# Designing a minibinder against Stachybotrys Ecp2

A tryptophan on a β-strand, with another close by in sequence, marks this site on the Ecp2 effector domain-containing protein of Stachybotrys. Beside the strands runs a loop with acidic, polar and hydrophobic stretches. Every structure and binding outcome here is a computational estimate, and none has been measured.

Target sequence: MRVSGLLAIVPLIAGVQSQGVGVGVKFEVSTNLEDCNAARPFVGWAGWYDDVDECNQLLDPVPNPRYGNAARATLVNPGWAVELFSELNCWGDSIYLDTPYACEATASGAVLHSWRLVRT

Starting binder, a helical protein of 94 residues: MSWIDEYIEAIRLYAETGDAEAFKAELRRIYRKHAGEKATPENVELFAELSLRYAELVIEYGGEEALEELRRVYADNPVYAFLRDLRSLFAYLQ

Structure prediction before any mutation:
């Protein structure tokens, strides 16, 4: 774990903390579906309500090989989802995350590079 | 000069000098210059603070390869889109 700023507490019941007020979805990217299912994500991101439909690049301070083709949501507020794309600027093959802890991977195996928060 | 070129040079200088206050001052200047109407006082400060945290991670773990990738990824993106991505990353890490 590269950053010590994550909550280091016992996982709370989902939704007890304010659900990251203003956040629609939190998600994590993994190298592949196997790693995603084994809960081996590399980095995560949060989609803010105010940034709905805006395209975001998958920013990572360590860009070398921690890109992956699989992802899972870890928080989904009702009415929200995330699309992740295999190319920058929300182009290419995509996966859609609307269910917490349900892993998805690109059908082609293409690495994910961008994402956006959407309303369902 | 593009905002991303100015940004990368600011990180390189910070890596050499260790002067966080000079770095944040330069970051405020970059954001004010390039963000247009998005350059609210709150966003200018947020950009400086989050960019300091990001630069420390890049210097510690990413090096020049991370800077080259940053230029490639954000070449056609406005600086306020980068601030959005910084917010998203650091919100997750909290």
């Amino acid at each position: 774990m590269r950053v010590s700023g994550l909550l280091a507490i016992v996982p709370l019941i989902a939704g007890v903390q304010s659900q990251g007020v203003g956040v629609g979805v939190k998600f994590e990217v993994s190298t592949n579906l196997e790693d995603c299912n084994a809960a081996r994500p590399f980095v995560g991101w949060a989609g803010w309500y105010d940034d709905v439909d805006e395209c975001n690049q998958l920013l990572d301070p360590v860009p070398n090989p921690r890109y992956g083709n699989a992802a899972r949501a870890t928080l989904v507020n009702p009415g929200w989802a995330v699309e992740l794309f295999s190319e920058l600027n929300c182009w290419g093959d995509s996966i859609y995350l609307d269910t917490p802890y349900a892993c998805e991977a690109t059908a082609s195996g293409a690495v994910l590079h961008s994402w956006r928060l959407v309303r369902t | 000069m593009s905002w991303i070129d100015e940004y990368i040079e600011a990180i390189r200088l910070y890596a050499e000098t260790g002067d966080a206050e000079a770095f944040k001052a330069e970051l405020r200047r970059i954001y004010r210059k390039h963000a247009g109407e998005k350059a609210t006082p709150e966003n200018v400060e947020l950009f400086a603070e989050l960019s300091l945290r990001y630069a420390e991670l890049v210097i510690e773990y990413g090096g020049e390869e991370a800077l080259e990738e940053l230029r490639r990824v954000y070449a056609d993106n406005p600086v306020y889109a980068f601030l959005r991505d910084l917010r998203s990353l650091f919100a997750y890490l909290q």

The binder meets the site with helices 3, 4 and 5. Each trial alters the current lead, initially this starting design, and is compared with it. Substituted residues always belong to the binder.

## Helix 4, its loop and the end of helix 5

Is Glu65→Ala + Asn77→His predicted to be beneficial, detrimental or neutral? Glu65, in helix 4, grazes target Pro63 and Asn64, while Asn77, in the following loop, hydrogen-bonds to target Gln57 and Asn89.

Strongly detrimental, and the starting design stays. The variant finds no reliable pose, so its contacts cannot be read. Losing the asparagine's hydrogen bonds is a plausible cause, though the substitutions are not tested separately.

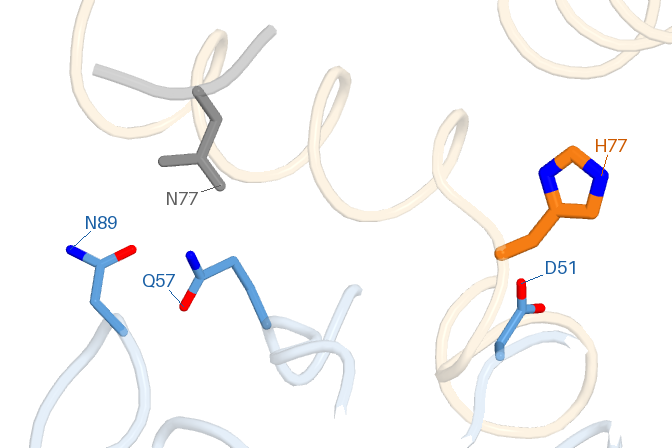
Asn77→His near target Asp51, Gln57 and Asn89, with the old side chain gray, the new one orange and target residues blue. Only one of the repeated predictions is pictured each time, with dashes for its possible hydrogen bonds; the discussion ignores those that don't recur across predictions.

How does Leu93→Tyr change predicted affinity? Leu93, near the tip of helix 5, only brushes target Leu6.

It probably raises it, and this variant becomes the current lead. Tyr93 hydrogen-bonds to the backbone of target Gly44, and binder Tyr92 gains a bond to target Thr74. Tyrosine's reach and hydroxyl likely suit an accessible strand backbone better than leucine's hydrocarbon.

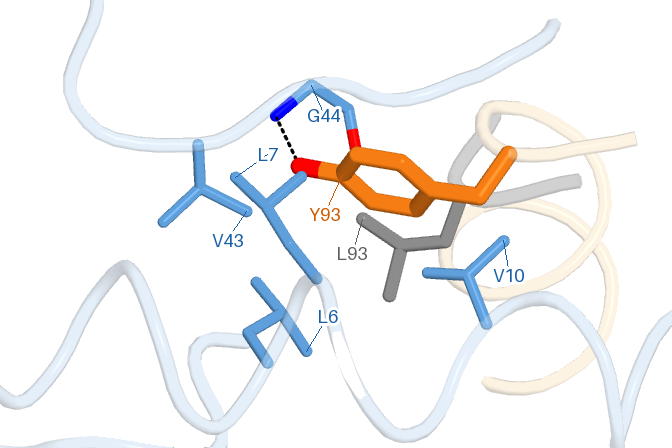
Leu93→Tyr with target Leu6, Val43 and Gly44.

Can you tell me how modelled binding shifts, if at all, with Tyr92→Trp? Tyr92, in helix 5, lies against target Lys26, Glu28, Gly44 and Trp45 and hydrogen-bonds to Glu28 and Thr74.

It shifts downward, so Tyr92 stays. Trp92 packs against target Glu28, Val43, Gly44 and Trp45, but the binder moves and the bonds made by both tyrosines disappear. With these neighbors, the larger ring apparently fails to repay that loss.

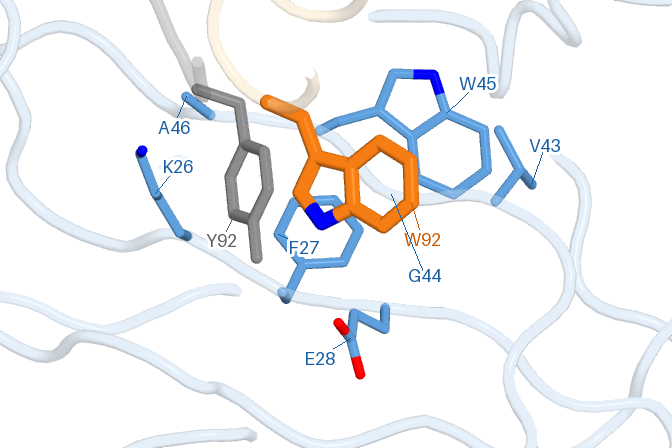
Tyr92→Trp with target Lys26, Glu28, Val43, Gly44 and Trp45.

Before I order Glu65→Leu + Glu69→Asp + Tyr92→Arg, is it expected to hurt binding? Both helix 4 glutamates skim the target loop around Asn64, while Tyr92 rests on the strands.

Yes, predicted binding suffers badly, and the variant is dropped. Leu65 and Asp69 remain marginal, Arg92 finds no stable partner, and Tyr93 loses its backbone bond. Removing the ring from the strands is the likeliest cause, although it is not isolated.

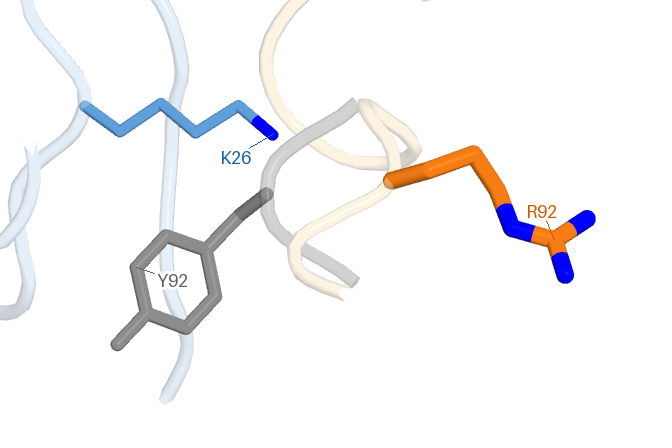
Tyr92→Arg with target Lys26.

Which label fits the prediction for Leu89→Ser + Phe90→Pro + Tyr92→Phe: beneficial, detrimental or neutral? In helix 5, Leu89 contacts target Trp45 and Leu59, Phe90 has no regular partner, and Tyr92 lies on the strands.

Detrimental, so the current lead holds. The binder repositions, with Pro90 against target Val43 and Trp45, Ser89 scarcely in contact and Phe92 disengaged. Binder Ala91 also leaves target Trp48. Lost hydrophobic bulk, a missing hydroxyl and proline's strain on the helix could each contribute.

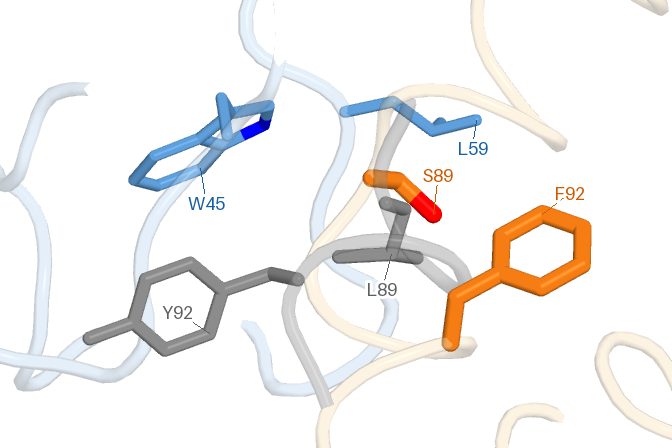
Leu89→Ser + Tyr92→Phe with target Trp45 and Leu59.

## Helices 3 and 4

What does Glu65→Leu + Val73→His do to predicted affinity? Glu65 sits at the fringe by target Pro63 and Asn64, and Val73, also in helix 4, packs against target Gln57 and Leu88.

It probably leaves it about unchanged, and neither is kept. Leu65 stays peripheral and His73 retains the Leu88 contact, while Tyr92 loses its bond to target Thr74. Both positions seem to have some latitude.

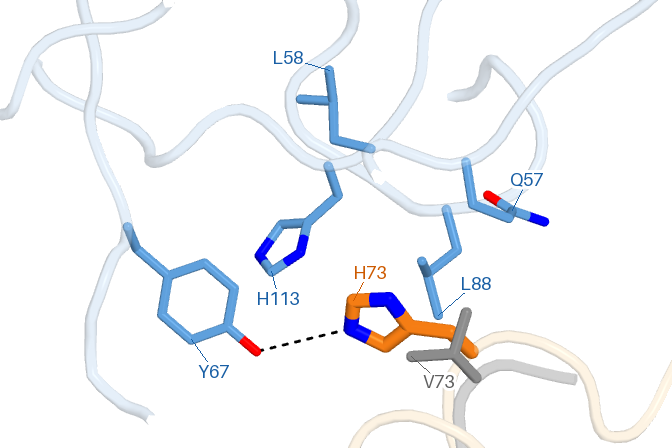
Val73→His with target Gln57, Tyr67 and Leu88.

Does modelled binding shift with Leu50→Ile? This helix 3 leucine makes no lasting contact with the target.

Not appreciably, and Leu50 stays. Isoleucine makes none either, as might be expected of a conservative swap away from the interface. Binder Asp85 and Leu89 lose touch with target Leu59 at no evident cost.

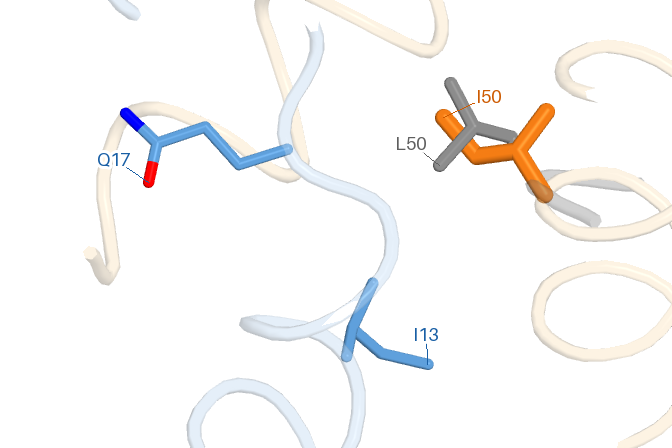
Leu50→Ile with target Ile13 and Gln17.

## Helix 5 along the loop and strands

Would Arg84→Val hurt predicted binding? Arg84, in helix 5, lies against target Asp51 and Glu54, forms a salt bridge with Glu54, and hydrogen-bonds to Asn56 and the Cys55 backbone.

Yes, severely, so the arginine stays. Val84 keeps only a contact with Asp51. This lone substitution suggests that the acidic loop needs a long, positively charged hydrogen-bond donor, which valine cannot imitate.

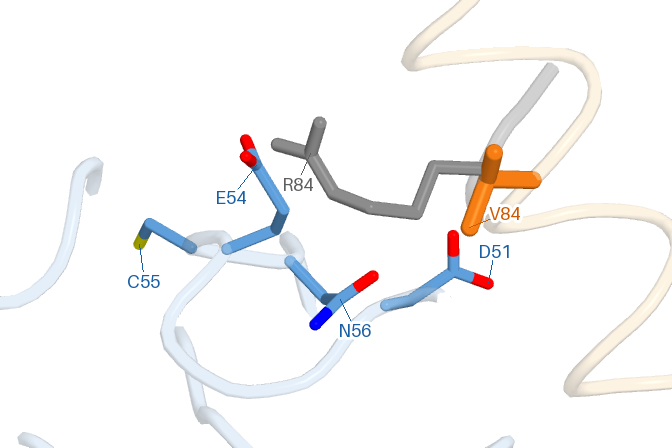
Arg84→Val with target Asp51, Glu54, Cys55 and Asn56.

Would you call Glu9→Ala + Leu89→Tyr + Tyr92→Trp beneficial, detrimental or neutral? Glu9, in helix 1, has no steady target partner, Leu89 touches target Trp45 and Leu59, and Tyr92 sits on the strands.

Beneficial, by prediction, and all three enter the current lead. In a shifted pose, Tyr89 spans target Val43, Trp45 and Pro61, and Trp92 meets target Lys26. Ala9 makes no contact, and Tyr93 loses its Gly44 bond. Since Trp92 alone fares worse, its companions evidently matter. A broad ring at 89 joining strand and loop is the more appealing explanation, but Ala9 cannot be excluded.

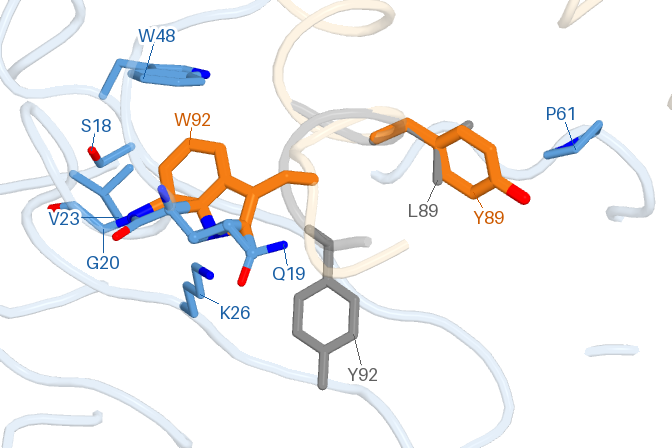
Leu89→Tyr + Tyr92→Trp with target Lys26, Trp48 and Pro61.

How is Leu57→Phe + Leu86→Ile + Ser88→Leu expected to change affinity? Leu57, in helix 3, touches target Pro61, and Leu86, in helix 5, touches target Leu59. Ser88 nestles against target Trp45 and Trp115 and hydrogen-bonds to the Ala46 backbone, partly through its own backbone.

It probably lowers it sharply, and the set is discarded. Phe57 and Ile86 keep the same partners. Leu88 contacts target Trp45, Trp48 and Trp115 but loses the Ala46 bonds, and the displaced binder gives up some packing on Leu59. Leucine may be too bulky to let the backbones approach, though the other substitutions could share the blame.

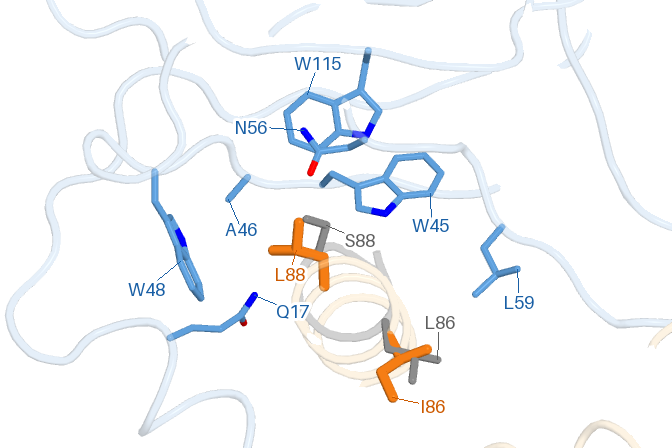
Leu86→Ile + Ser88→Leu with target Trp45, Ala46, Trp48, Leu59 and Trp115.

Could you say which way modelled binding moves, if at all, with Leu27→Ala + Asp85→Met? Leu27, in helix 2, has no regular target contact. Asp85, in helix 5, lies against target Asn56 and Leu59 and hydrogen-bonds to the Gln57 backbone.

It moves upward, and both are carried forward. Met85 packs on target Trp45, while Ala27 makes no contact. The binder resettles: Glu69 and Leu70 reach target Leu59 and Tyr74 takes up a bond to the Gln57 backbone, although some helix 3 packing is lost. Flexible, nonpolar methionine plausibly suits these hydrophobic surroundings better than a carboxylate, but the gain belongs to the pair.

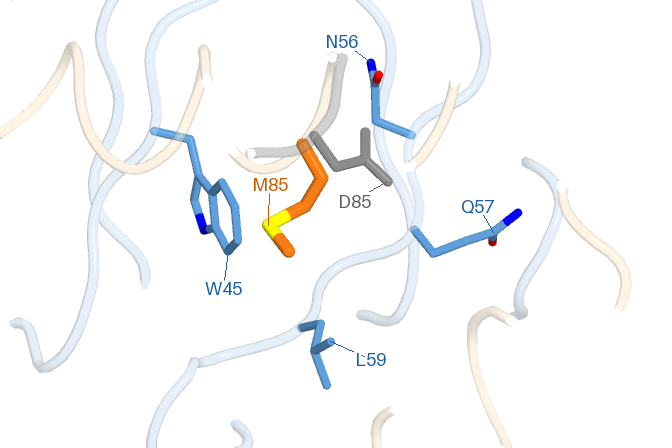
Asp85→Met with target Trp45, Asn56, Gln57 and Leu59.

## The target's proline-rich stretch

If I order Glu65→Asn, should I expect binding to suffer? Glu65 now just grazes target Asn64.

No, the prediction is essentially neutral, and Glu65 remains. Asn65 only brushes target Pro63 and Asn64, so charge probably matters little at this edge.

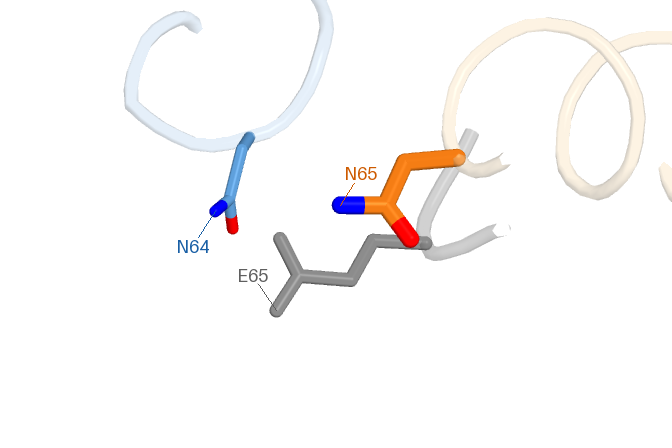
Glu65→Asn with target Asn64.

Does Ala66→Ser come out beneficial, detrimental or neutral? Ala66, in helix 4, rests against target Pro63.

Neutral in the model, and it is not adopted. Ser66 hydrogen-bonds to the backbone of target Pro61, and binder Val73 gains contact with target Leu59. The new bond may merely replace one that the hydroxyl would make with water.

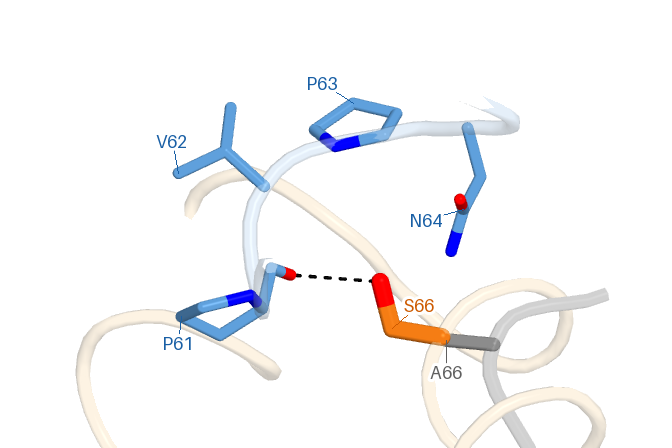
Ala66→Ser with target Pro61, Val62 and Pro63.

## Polar contacts and the binder's flank

What happens to predicted affinity with Asn77→Lys + Met85→Ser + Arg87→Pro? Asn77 hydrogen-bonds to target Gln57, and Met85 rests on target Trp45. Arg87, in helix 5, lies against target Trp48 and forms a salt bridge with target Asp51.

It probably falls steeply, so the current lead stands. Lys77 hardly reaches the target, Ser85 hydrogen-bonds to Trp45 and Gln57, and Pro87 meets Val43 and Trp45. The pose changes, stripping helix 4 contacts from target Leu59. The new bonds apparently cannot offset the lost interactions and a proline within the helix.

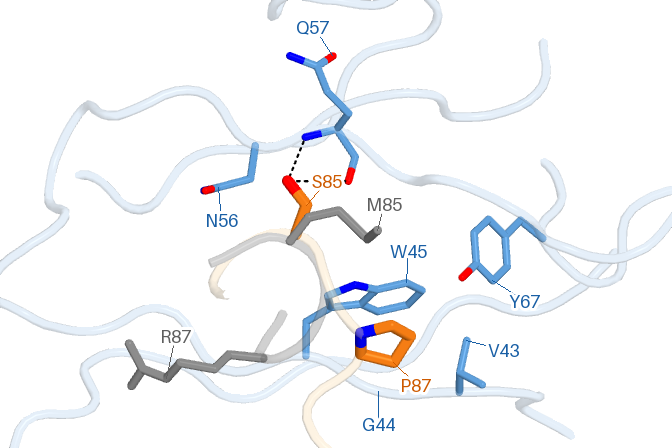
Met85→Ser + Arg87→Pro with target Val43, Trp45 and Gln57.

Is any shift in binding computed for Leu57→Val + Glu69→Ile + Arg87→Asn? Leu57 grazes target Val62, Glu69 touches target Leu59 and hydrogen-bonds to target Tyr67, and Arg87 engages target Trp48 and Asp51.

Yes, a large downward one, and none is kept. Val57 meets target Pro61, Ile69 moves to target Pro65, and Asn87 retains Trp48 without the salt bridge. Binder Tyr74 also loses its backbone bond to target Gln57. These lost polar links likely matter, though their separate costs are unknown.

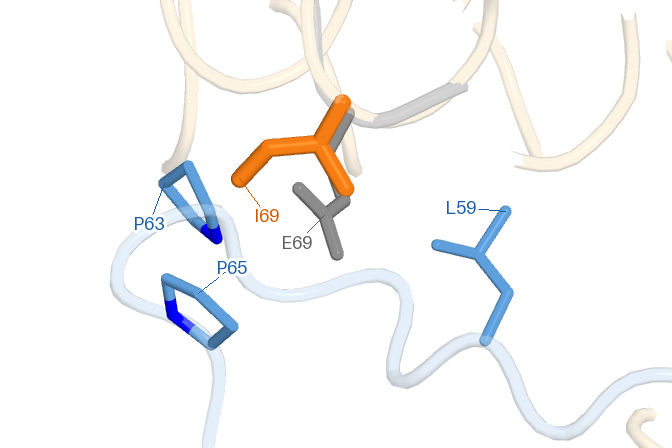
Glu69→Ile with target Leu59, Pro63 and Pro65.

Before Arg84→Leu + Tyr89→Phe goes on the order sheet, is it predicted to hurt? Arg84 holds the target loop at Asp51, Glu54, Cys55 and Asn56, and Tyr89 covers target Val43, Trp45 and Pro61.

Yes, modelled binding weakens, and the pair is rejected. Phe89 keeps the same partners in a shifted pose, whereas Leu84 merely touches Glu54. As with valine, losing the arginine's charge and hydrogen bonds is the probable cause.

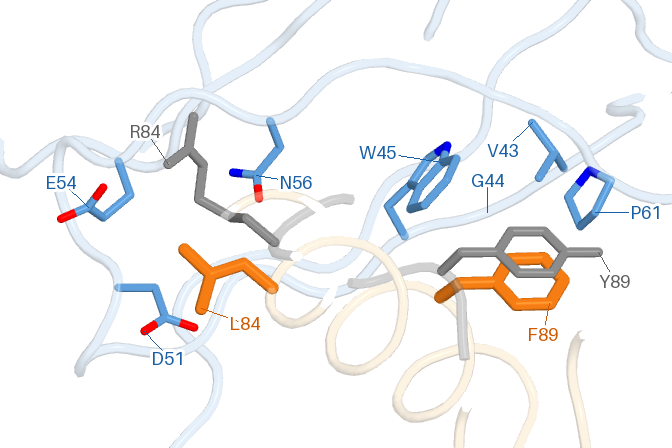
Arg84→Leu + Tyr89→Phe with target Val43, Trp45, Glu54, Asn56 and Pro61.

Is Arg53→Ala expected to be beneficial, detrimental or neutral? Arg53, in helix 3, has no consistent target partner.

Neutral, so Arg53 stays. Ala53 touches target Ile9, and binder Leu57 and Phe90 reach target Leu6. These contacts with the target's N-terminal stretch, outside the main site, seem to add little.

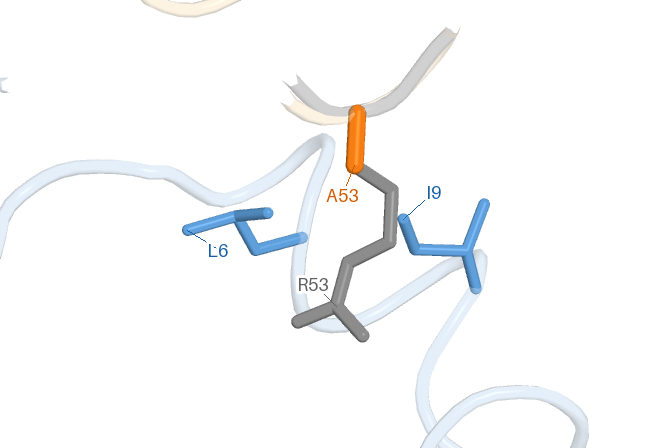
Arg53→Ala with target Leu6 and Ile9.

## What the target wants

The best design carries Glu9→Ala + Leu27→Ala + Asp85→Met + Leu89→Tyr + Tyr92→Trp + Leu93→Tyr. Its predicted binding is far better than the starting design's, and its interface is modelled with confidence.

Final sequence: MSWIDEYIAAIRLYAETGDAEAFKAEARRIYRKHAGEKATPENVELFAELSLRYAELVIEYGGEEALEELRRVYADNPVYAFLRMLRSYFAWYQ

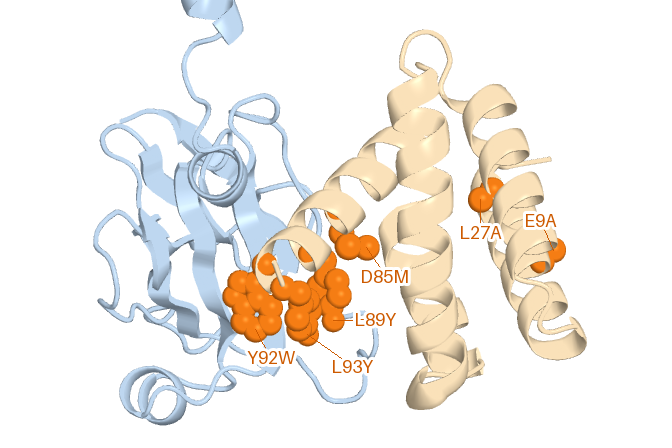
The final complex, with the target pale blue, the binder pale orange and side chains that differ from the start as orange spheres.

The predictions favor an interface carried by helix 5. Toward the target's acidic loop, they favor arginine at binder position 84, the best-supported requirement, and probably at 87. Small, polar Ser88 allows hydrogen bonding to the target's Ala46 backbone. Around target Trp45, they favor methionine at 85 and aromatic rings at 89 and 92, with Trp92 succeeding only alongside other substitutions. Tyr93 helps when introduced, although its hydrogen bond does not persist.

Along the target loop, the favored design keeps binder Glu69 bonded to Tyr67, binder Tyr74 and Asn77 bonded to Gln57, and binder Leu70 against Leu59. Binder positions 50, 53, 65, 66 and 73 tolerate the changes tried without gaining from them.

The predictions argue against hydrophobic replacements for Arg84. Less directly, since the evidence comes from combined substitutions, they discourage bulk at 88, prolines in helix 5, arginine at 92, and giving up the polar contacts at 69, 77 and 87.